The target was a BIG2 domain-containing protein from Streptomyces.

Target sequence: MHDLCVRSGTTVNVVLEPRVKSPWPQPRSSNPMLALVTSSATDSRGVTRVTVRAARTGTVTVTWGSQSAPLFTLRLSVAAYPVQ

Starting nanobody, numbered sequentially along the chain: EVQLVESGGGLVKPGGSLRLSCAASGRSISTYSLAWFRQAPGKEREFVSAIFSSGGTYYADSVKGRFTISRDNAKNSLYLQMNSLRAEDTAVYYCAANRSKVIVNASGFYDYWGQGTLVTVSS

Here is the predicted structure of the unmutated complex.
Amino acid sequence: MHDLCVRSGTTVNVVLEPRVKSPWPQPRSSNPMLALVTSSATDSRGVTRVTVRAARTGTVTVTWGSQSAPLFTLRLSVAAYPVQ
Amino acid sequence: EVQLVESGGGLVKPGGSLRLSCAASGRSISTYSLAWFRQAPGKEREFVSAIFSSGGTYYADSVKGRFTISRDNAKNSLYLQMNSLRAEDTAVYYCAANRSKVIVNASGFYDYWGQGTLVTVSS
Repeated sequence: MHDLCVRSGTTVNVVLEPRVKSPWPQPRSSNPMLALVTSSATDSRGVTRVTVRAARTGTVTVTWGSQSAPLFTLRLSVAAYPVQ
Repeated sequence: EVQLVESGGGLVKPGGSLRLSCAASGRSISTYSLAWFRQAPGKEREFVSAIFSSGGTYYADSVKGRFTISRDNAKNSLYLQMNSLRAEDTAVYYCAANRSKVIVNASGFYDYWGQGTLVTVSS
């Protein structure tokens, strides 16, 4: 649903507003070798903070909810450049 | 669809304060998550702070406790109060918007951007 291009080695922080009816489910990476969910925690206010490490080049999705009916999907395009 | 214009940048001494404004037009920002990013010369654009449509806030560690983000939906505006400014805060500051209940610290997530306002922190 939402596309995002990041450089490899980038940490992406995703912060999710509390849901009215139910908490956000645990997010899942379609390929943890490319992008790994390294933390997911919900604070006392119901705000969920997720950290995703974009480790290797490629395209990967991070999904909250089922694959057939996702609540939110982040499609990461991980690129190696600019090479420092 | 949404146009954003930043203002309030300028020259300030270390330890000083500055208030940035971002005026939105075209549509009401009431359903948008809003963010500030900054870009220093020779560096990539980096996340500063964001505010949910519901008013909850999130800050980069480097500015936490010094910067305060706020919104005024009636004035269709976003603000950044910057206190205890340091030389490393020198950058062009951009406001950004995305129509979602999610905040991401990566600039490519945001659909709408202002042109930027320059903040220079120097003796």

All structures and binding outcomes were predicted from modelled interfaces, not measured.

The first variant made three mutations in the binder's CDR3: S to G at position 100, K to P at position 101 and A to L at position 106. S100 had no stable contact, K101 lay against target E17 and shared a backbone hydrogen bond with it, and A106 touched target L4. The combination was expected to help and became the working design. P101 kept the backbone bond and met target W24, while L106 reached target T10 and V12 as well as L4. G100 made no contact, and binder S54 lost a backbone bond to target E17. Added nonpolar contact probably explained the gain, although no mutation was isolated.

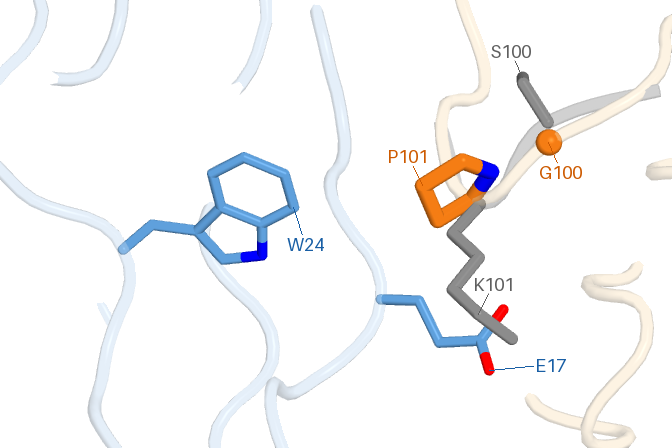
K to P at position 101 and S to G at position 100 near target E17 and W24, with old side chains gray, new ones orange and target residues blue. Throughout, dashed lines are the polar contacts of just the one model drawn; the discussion ignores those that don't recur across predictions.

A single mutation, V to M at position 102, replaced a CDR3 side chain resting on target L16 and F72. It was expected to hurt greatly and was dropped. Methionine retained both neighbours and added target V14 and W64. More contact did not mean a better fit, perhaps because this hydrophobic site suited a short, branched residue that favors an extended backbone.

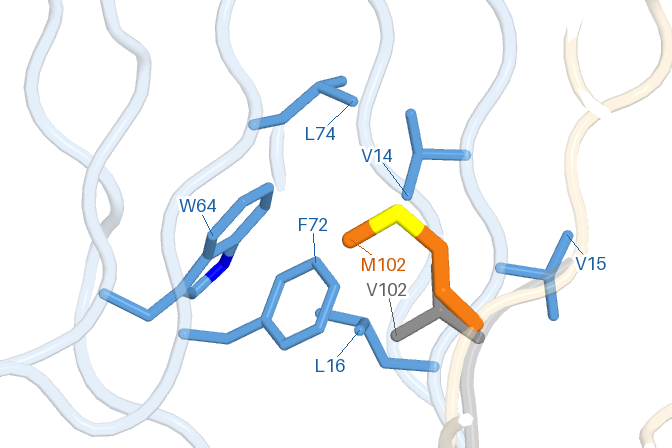
V to M at position 102, among target V14, L16, W64 and F72.

In CDR1, Y to D at position 32 altered a residue with no lasting hold on the target. Little change was expected, and the working design stood. The aspartate was equally uninvolved, although binder S54 regained its backbone bond to target E17 and binder E44 lost a salt bridge to target R7.

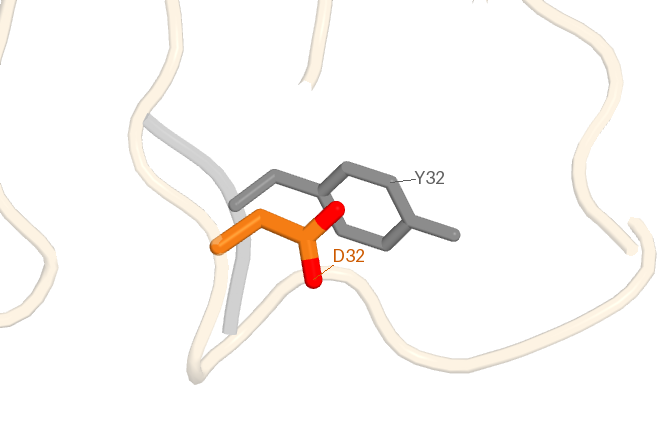
Y to D at position 32, with no target residue close enough to draw.

The next variant combined T to S at position 31, V to L at position 102 and G to N at position 108. T31 had no regular partner, V102 sat on target L16 and F72, and G108 grazed target H2, D3 and L4. These mutations were expected to hurt severely and were not kept. S31 stayed free, L102 added target V14, and N108 hydrogen-bonded to the backbone of target C5, but binder F109 lost target F72 and L74. A larger residue at 102 may again have disturbed the hydrophobic patch.

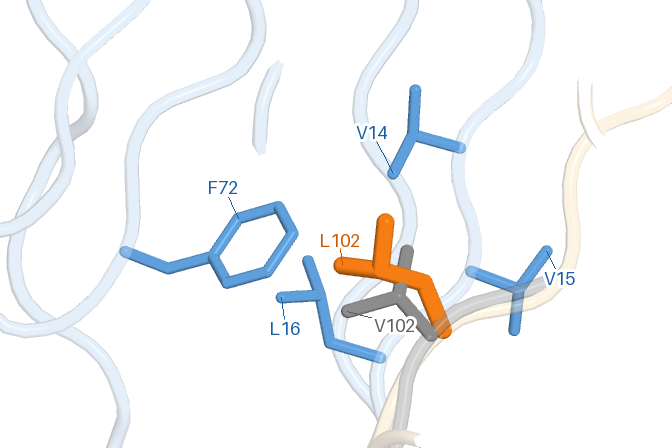
V to L at position 102, beside target V14, V15, L16 and F72.

Y to F at position 58 was tried with I to V at position 103 and L to S at position 106. Y58, in CDR2, contacted target V15 and R49, I103 paired its backbone with target V15, and L106 covered target L4, T10 and V12. The set was expected to hurt and was discarded. F58 and V103 preserved the earlier contacts, with V103 also resting on target V15, whereas S106 touched only target L4. The loss of leucine's nonpolar coverage was the most visible candidate cause.

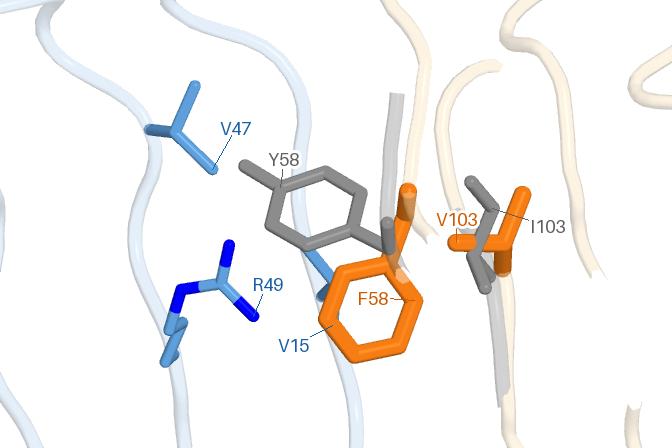
Y to F at position 58 and I to V at position 103, near target V15, V47 and R49.

N to D at position 105 changed a CDR3 residue that lay against target N13 and hydrogen-bonded to its backbone. This mutation was expected to help and joined the working design. Aspartate kept those interactions and added a hydrogen bond to target N13, plausibly because a carboxylate is a good acceptor for an amide side chain. Binder F52 also gained target V47, and binder T57 formed a backbone hydrogen bond with target R45.

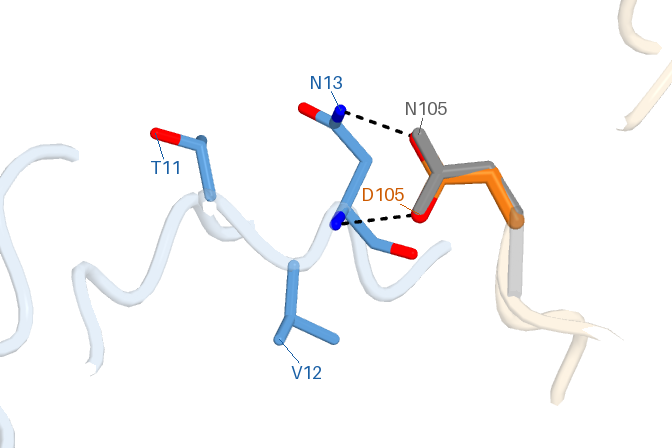
N to D at position 105, alongside target T11, V12 and N13.

Another variant carried Y to D at position 32, S to Y at position 53 and N to H at position 98. Y32 was unengaged, S53 hydrogen-bonded to target E17, and N98 only brushed target H2. Together the mutations were expected to hurt, so none was retained. D32 remained unengaged and H98 settled against target H2, but Y53 touched target E17 without the hydrogen bond. Binder T57 and L106 lost target R45 and T10, respectively. Replacing the small polar serine may have been the main cost.

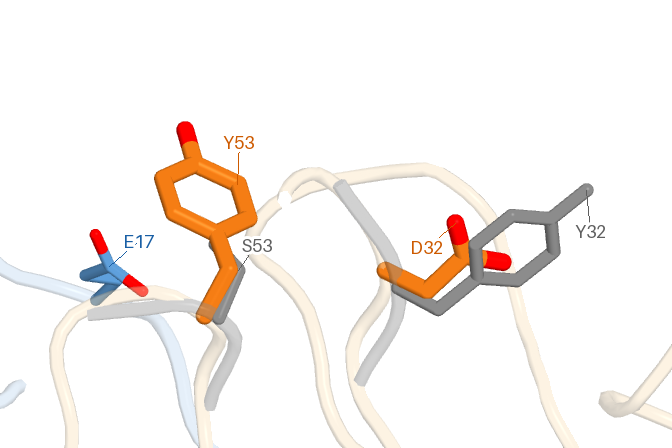
S to Y at position 53 and Y to D at position 32, with target E17.

S to W at position 53, P to T at position 101 and D to F at position 105 were made together. S53 had bonded to target E17, P101 had contacted target E17 and W24, and D105 had hydrogen-bonded to target N13. The changes were expected to hurt and were set aside. W53 scarcely reached target E17, and T101 lost target W24. F105 spread onto target V15 and R49 but, of its hydrogen bonds, kept only the backbone pairing. Aromatic bulk seemed a poor substitute for these polar interactions.

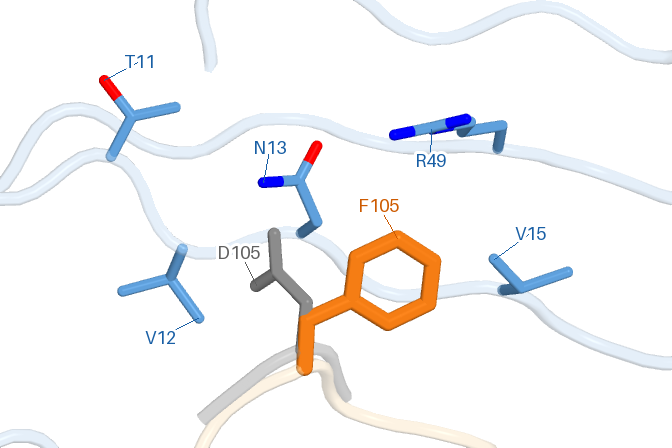
D to F at position 105, near target N13, V15 and R49.

Within CDR3, P to N at position 101 accompanied V to M at position 102 and F to K at position 109. P101 had engaged target E17 and W24, V102 target L16 and F72, and F109 target H2, F72 and L74. This variant was expected to hurt binding badly and was rejected. N101 lost the backbone bond and target W24, M102 added target V14, and K109 left target F72 and L74, contacting H2 and L4. Methionine had been costly alone, and removing the aromatic ring from the hydrophobic patch may have added to the damage.

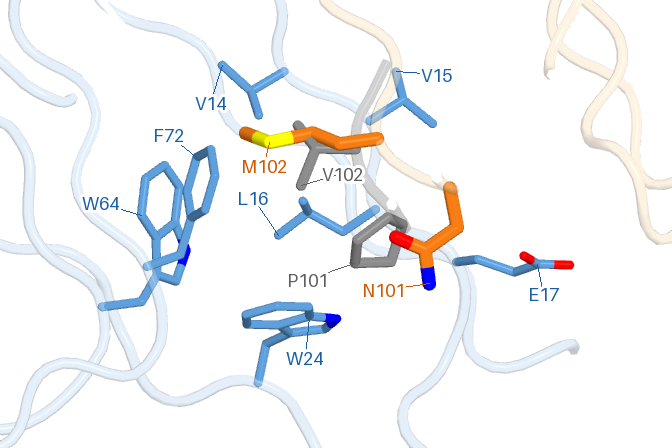
V to M at position 102 and P to N at position 101, with target L16, E17, W24 and F72.

S to T at position 28 modified a CDR1 residue without a stable target contact. It was expected neither to help nor to hurt, and the working design was unchanged. Threonine found no partner either. The bond between binder T57 and target R45 disappeared, which suggested that it mattered little.

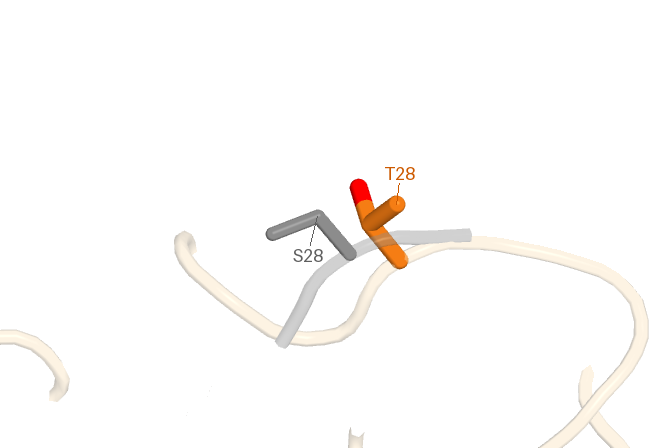
S to T at position 28, with no target residue within drawing distance.

F to Y at position 52 was then combined with Y to D at position 58 and N to E at position 98. F52 lay across target V15, L16, E17 and V47, Y58 touched target V15 and hydrogen-bonded to R49, and N98 skimmed target H2. The mutations were expected to hurt greatly and were abandoned. D58 formed a salt bridge with target R49 and E98 bonded to target H2, but Y52 lost target L16 and V47, and D58 lost target V15. The new polar links apparently could not replace CDR2's nonpolar contacts.

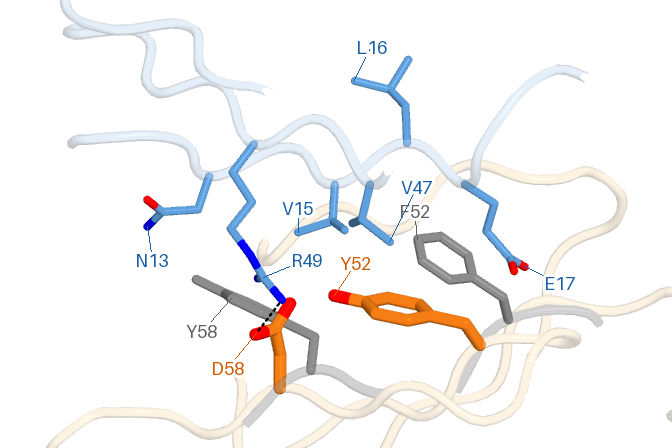
F to Y at position 52 and Y to D at position 58, facing target V15, L16, E17 and R49.

A CDR2 variant introduced S to R at position 53, T to I at position 57 and Y to W at position 58. The old residues had hydrogen-bonded to target E17, R45 and R49, respectively. Binding was expected to stay about the same, and the variant was not adopted. R53 made a salt bridge with target E17, I57 lost contact, and W58 lay on target N13 and V15. Keeping a polar partner for target E17 and a ring over V15 may have preserved what mattered.

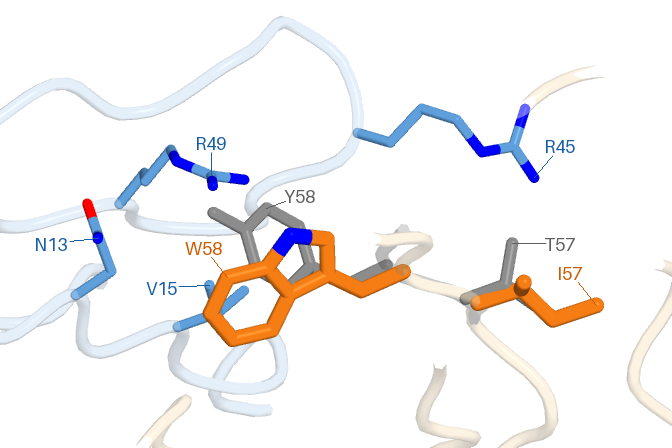
Y to W at position 58 and T to I at position 57, with target N13, V15, R45 and R49.

P to F at position 101, I to V at position 103 and V to L at position 104 altered the stretch running along the target's strand. P101 had touched target E17 and W24, I103 target V15, and V104 target V14. The trio was expected to hurt severely and was dropped. The backbone bonds at 101 and 103 survived, F101 added target F72, and L104 added target L74, but binder F52, S54 and T57 each lost a contact. Extra bulk in CDR3 may have shifted CDR2.

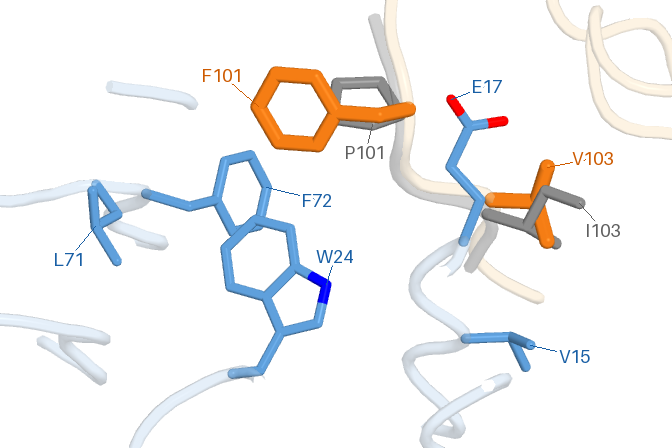
P to F at position 101 and I to V at position 103, near target V15, E17, W24 and F72.

F to K at position 52 came with S to K at position 53 and N to S at position 98. F52 had covered target V15 through E17 and V47, S53 had bonded to target E17, and N98 had lightly touched target H2. Expected to hurt greatly, these mutations were not carried forward. K52 contacted only target E17, K53 hardly reached it, and S98 had no stable partner. Neither lysine formed a salt bridge, so the ring's packing was probably lost without compensation.

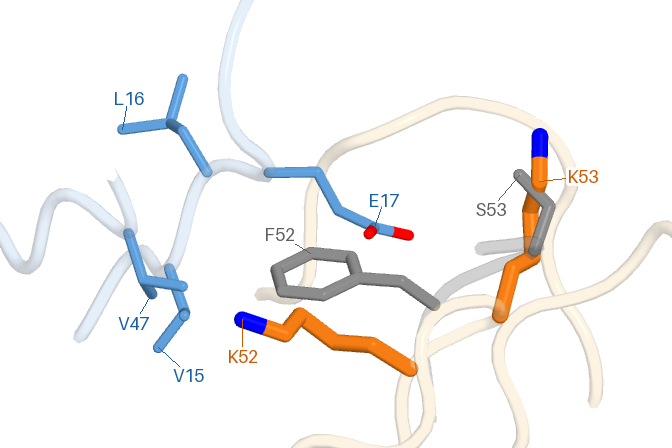
F to K at position 52 and S to K at position 53, beside target V15, L16, E17 and V47.

The following variant joined S to T at position 54, D to G at position 105 and F to L at position 109. S54 and D105 had hydrogen-bonded to target E17 and N13, respectively, and F109 had rested on target H2, F72 and L74. It was expected to hurt binding badly and was discarded. The binder could not be placed reliably on the target, so no contacts were available to explain the result.

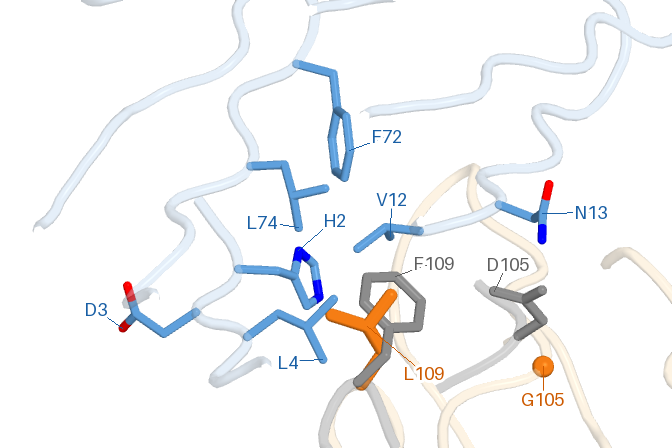
F to L at position 109 and D to G at position 105, with target H2, N13, F72 and L74.

S to T at position 28 was revisited alongside S to T at position 33 and N to H at position 98. Neither serine had a persistent contact, and N98 just reached target H2. The combination was expected to help and became the working design. Both threonines remained unengaged, while H98 rested against target H2. Binder F109 gained target L4 and binder S54 recovered its backbone bond to target E17, although contacts with target T10, R45 and V47 lapsed. The histidine ring was a plausible contributor, but it was not isolated and had also appeared in an unfavorable variant.

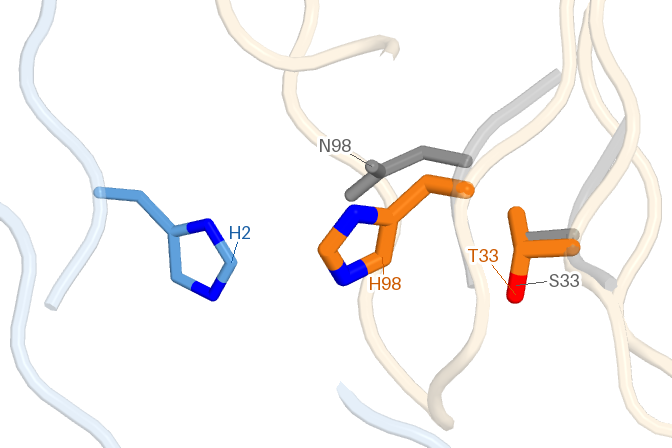
N to H at position 98 and S to T at position 33, with target H2.

V to L at position 102, V to L at position 104 and D to P at position 105 were tested together. V102 had contacted target L16 and F72, V104 target V14, and D105 target N13. The set was expected to hurt severely and was rejected. L102 added target V14 and L74, and L104 stayed on V14, but P105 lost all hydrogen bonding to target N13, and binder L106 left target L4 and V6. Proline lacks a backbone amide hydrogen and probably interrupted the strand pairing, while the leucines may have crowded it.

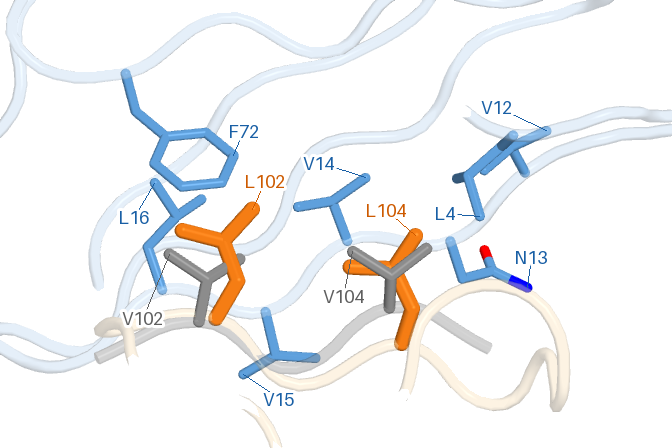
V to L at positions 102 and 104, among target V14, L16 and F72.

Another combination comprised S to W at position 54, V to Y at position 104 and G to L at position 108. S54 had bonded to target E17, V104 had sat on target V14, and G108 had grazed target L4. It was expected to hurt greatly, leaving the working design in place. W54 added target P18 and V47 but lost its backbone bond, Y104 gained no partner, and L108 made only glancing contacts. Binder H98, P101 and L106 lost target H2, W24 and L4, respectively, suggesting that the larger residues had displaced CDR3.

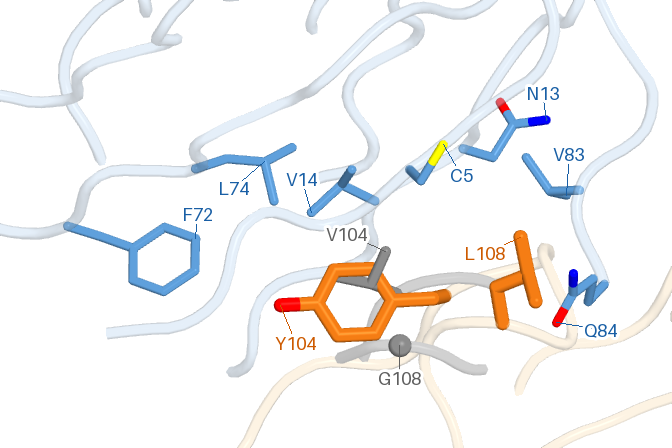
V to Y at position 104 and G to L at position 108, near target C5, V14, V83 and Q84.

F to V at position 52 shortened the side chain lying across target V15, L16 and E17. This was expected to hurt, and phenylalanine was retained. Valine reached only target E17, and binder S54 and P101 also lost some of their contact with that residue. The ring therefore seemed both to cover the target's surface and to steady its neighbours.

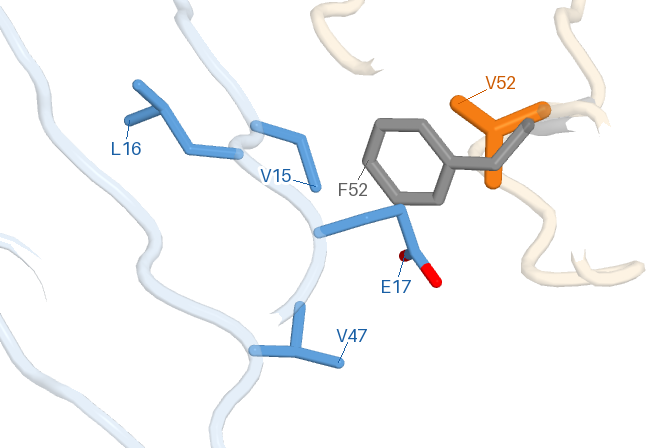
F to V at position 52, facing target V15, L16, E17 and V47.

The best design overall carried T28, T33, H98, G100, P101, D105 and L106. It had a confidently modelled interface and was predicted to bind far better than the starting nanobody.

Final sequence: EVQLVESGGGLVKPGGSLRLSCAASGRTISTYTLAWFRQAPGKEREFVSAIFSSGGTYYADSVKGRFTISRDNAKNSLYLQMNSLRAEDTAVYYCAAHRGPVIVDLSGFYDYWGQGTLVTVSS

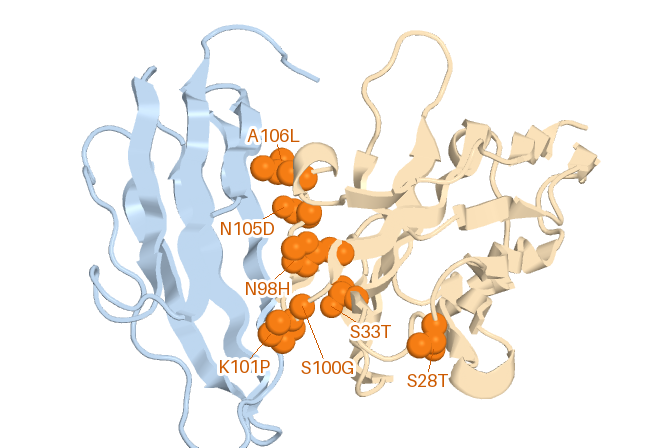
The whole final complex, with the target pale blue, the binder pale orange and the side chains that differ from the start as orange spheres.

The predictions favored a binder whose CDR3 paired its backbone with target E17, V15 and N13 through positions 101, 103 and 105. The clearest side-chain preferences, each from a single mutation, were compact valine at 102 against target L16 and F72, aspartate at 105 bonding to target N13, and phenylalanine at 52 across target V15 to E17. Combined mutations gave less direct support to proline at 101 by target W24, valine at 104 on V14, leucine at 106 over L4 and V12, histidine at 98 on H2, and phenylalanine at 109 against H2 and F72. They also pointed to an aromatic residue at 58 and polar partners for target E17 at 53 and 54. The predictions disfavored variants that enlarged 102 or 104, gave up the hydrogen bonds at 105, or exchanged the rings at 52, 58 or 109 for charges, even when new contacts appeared.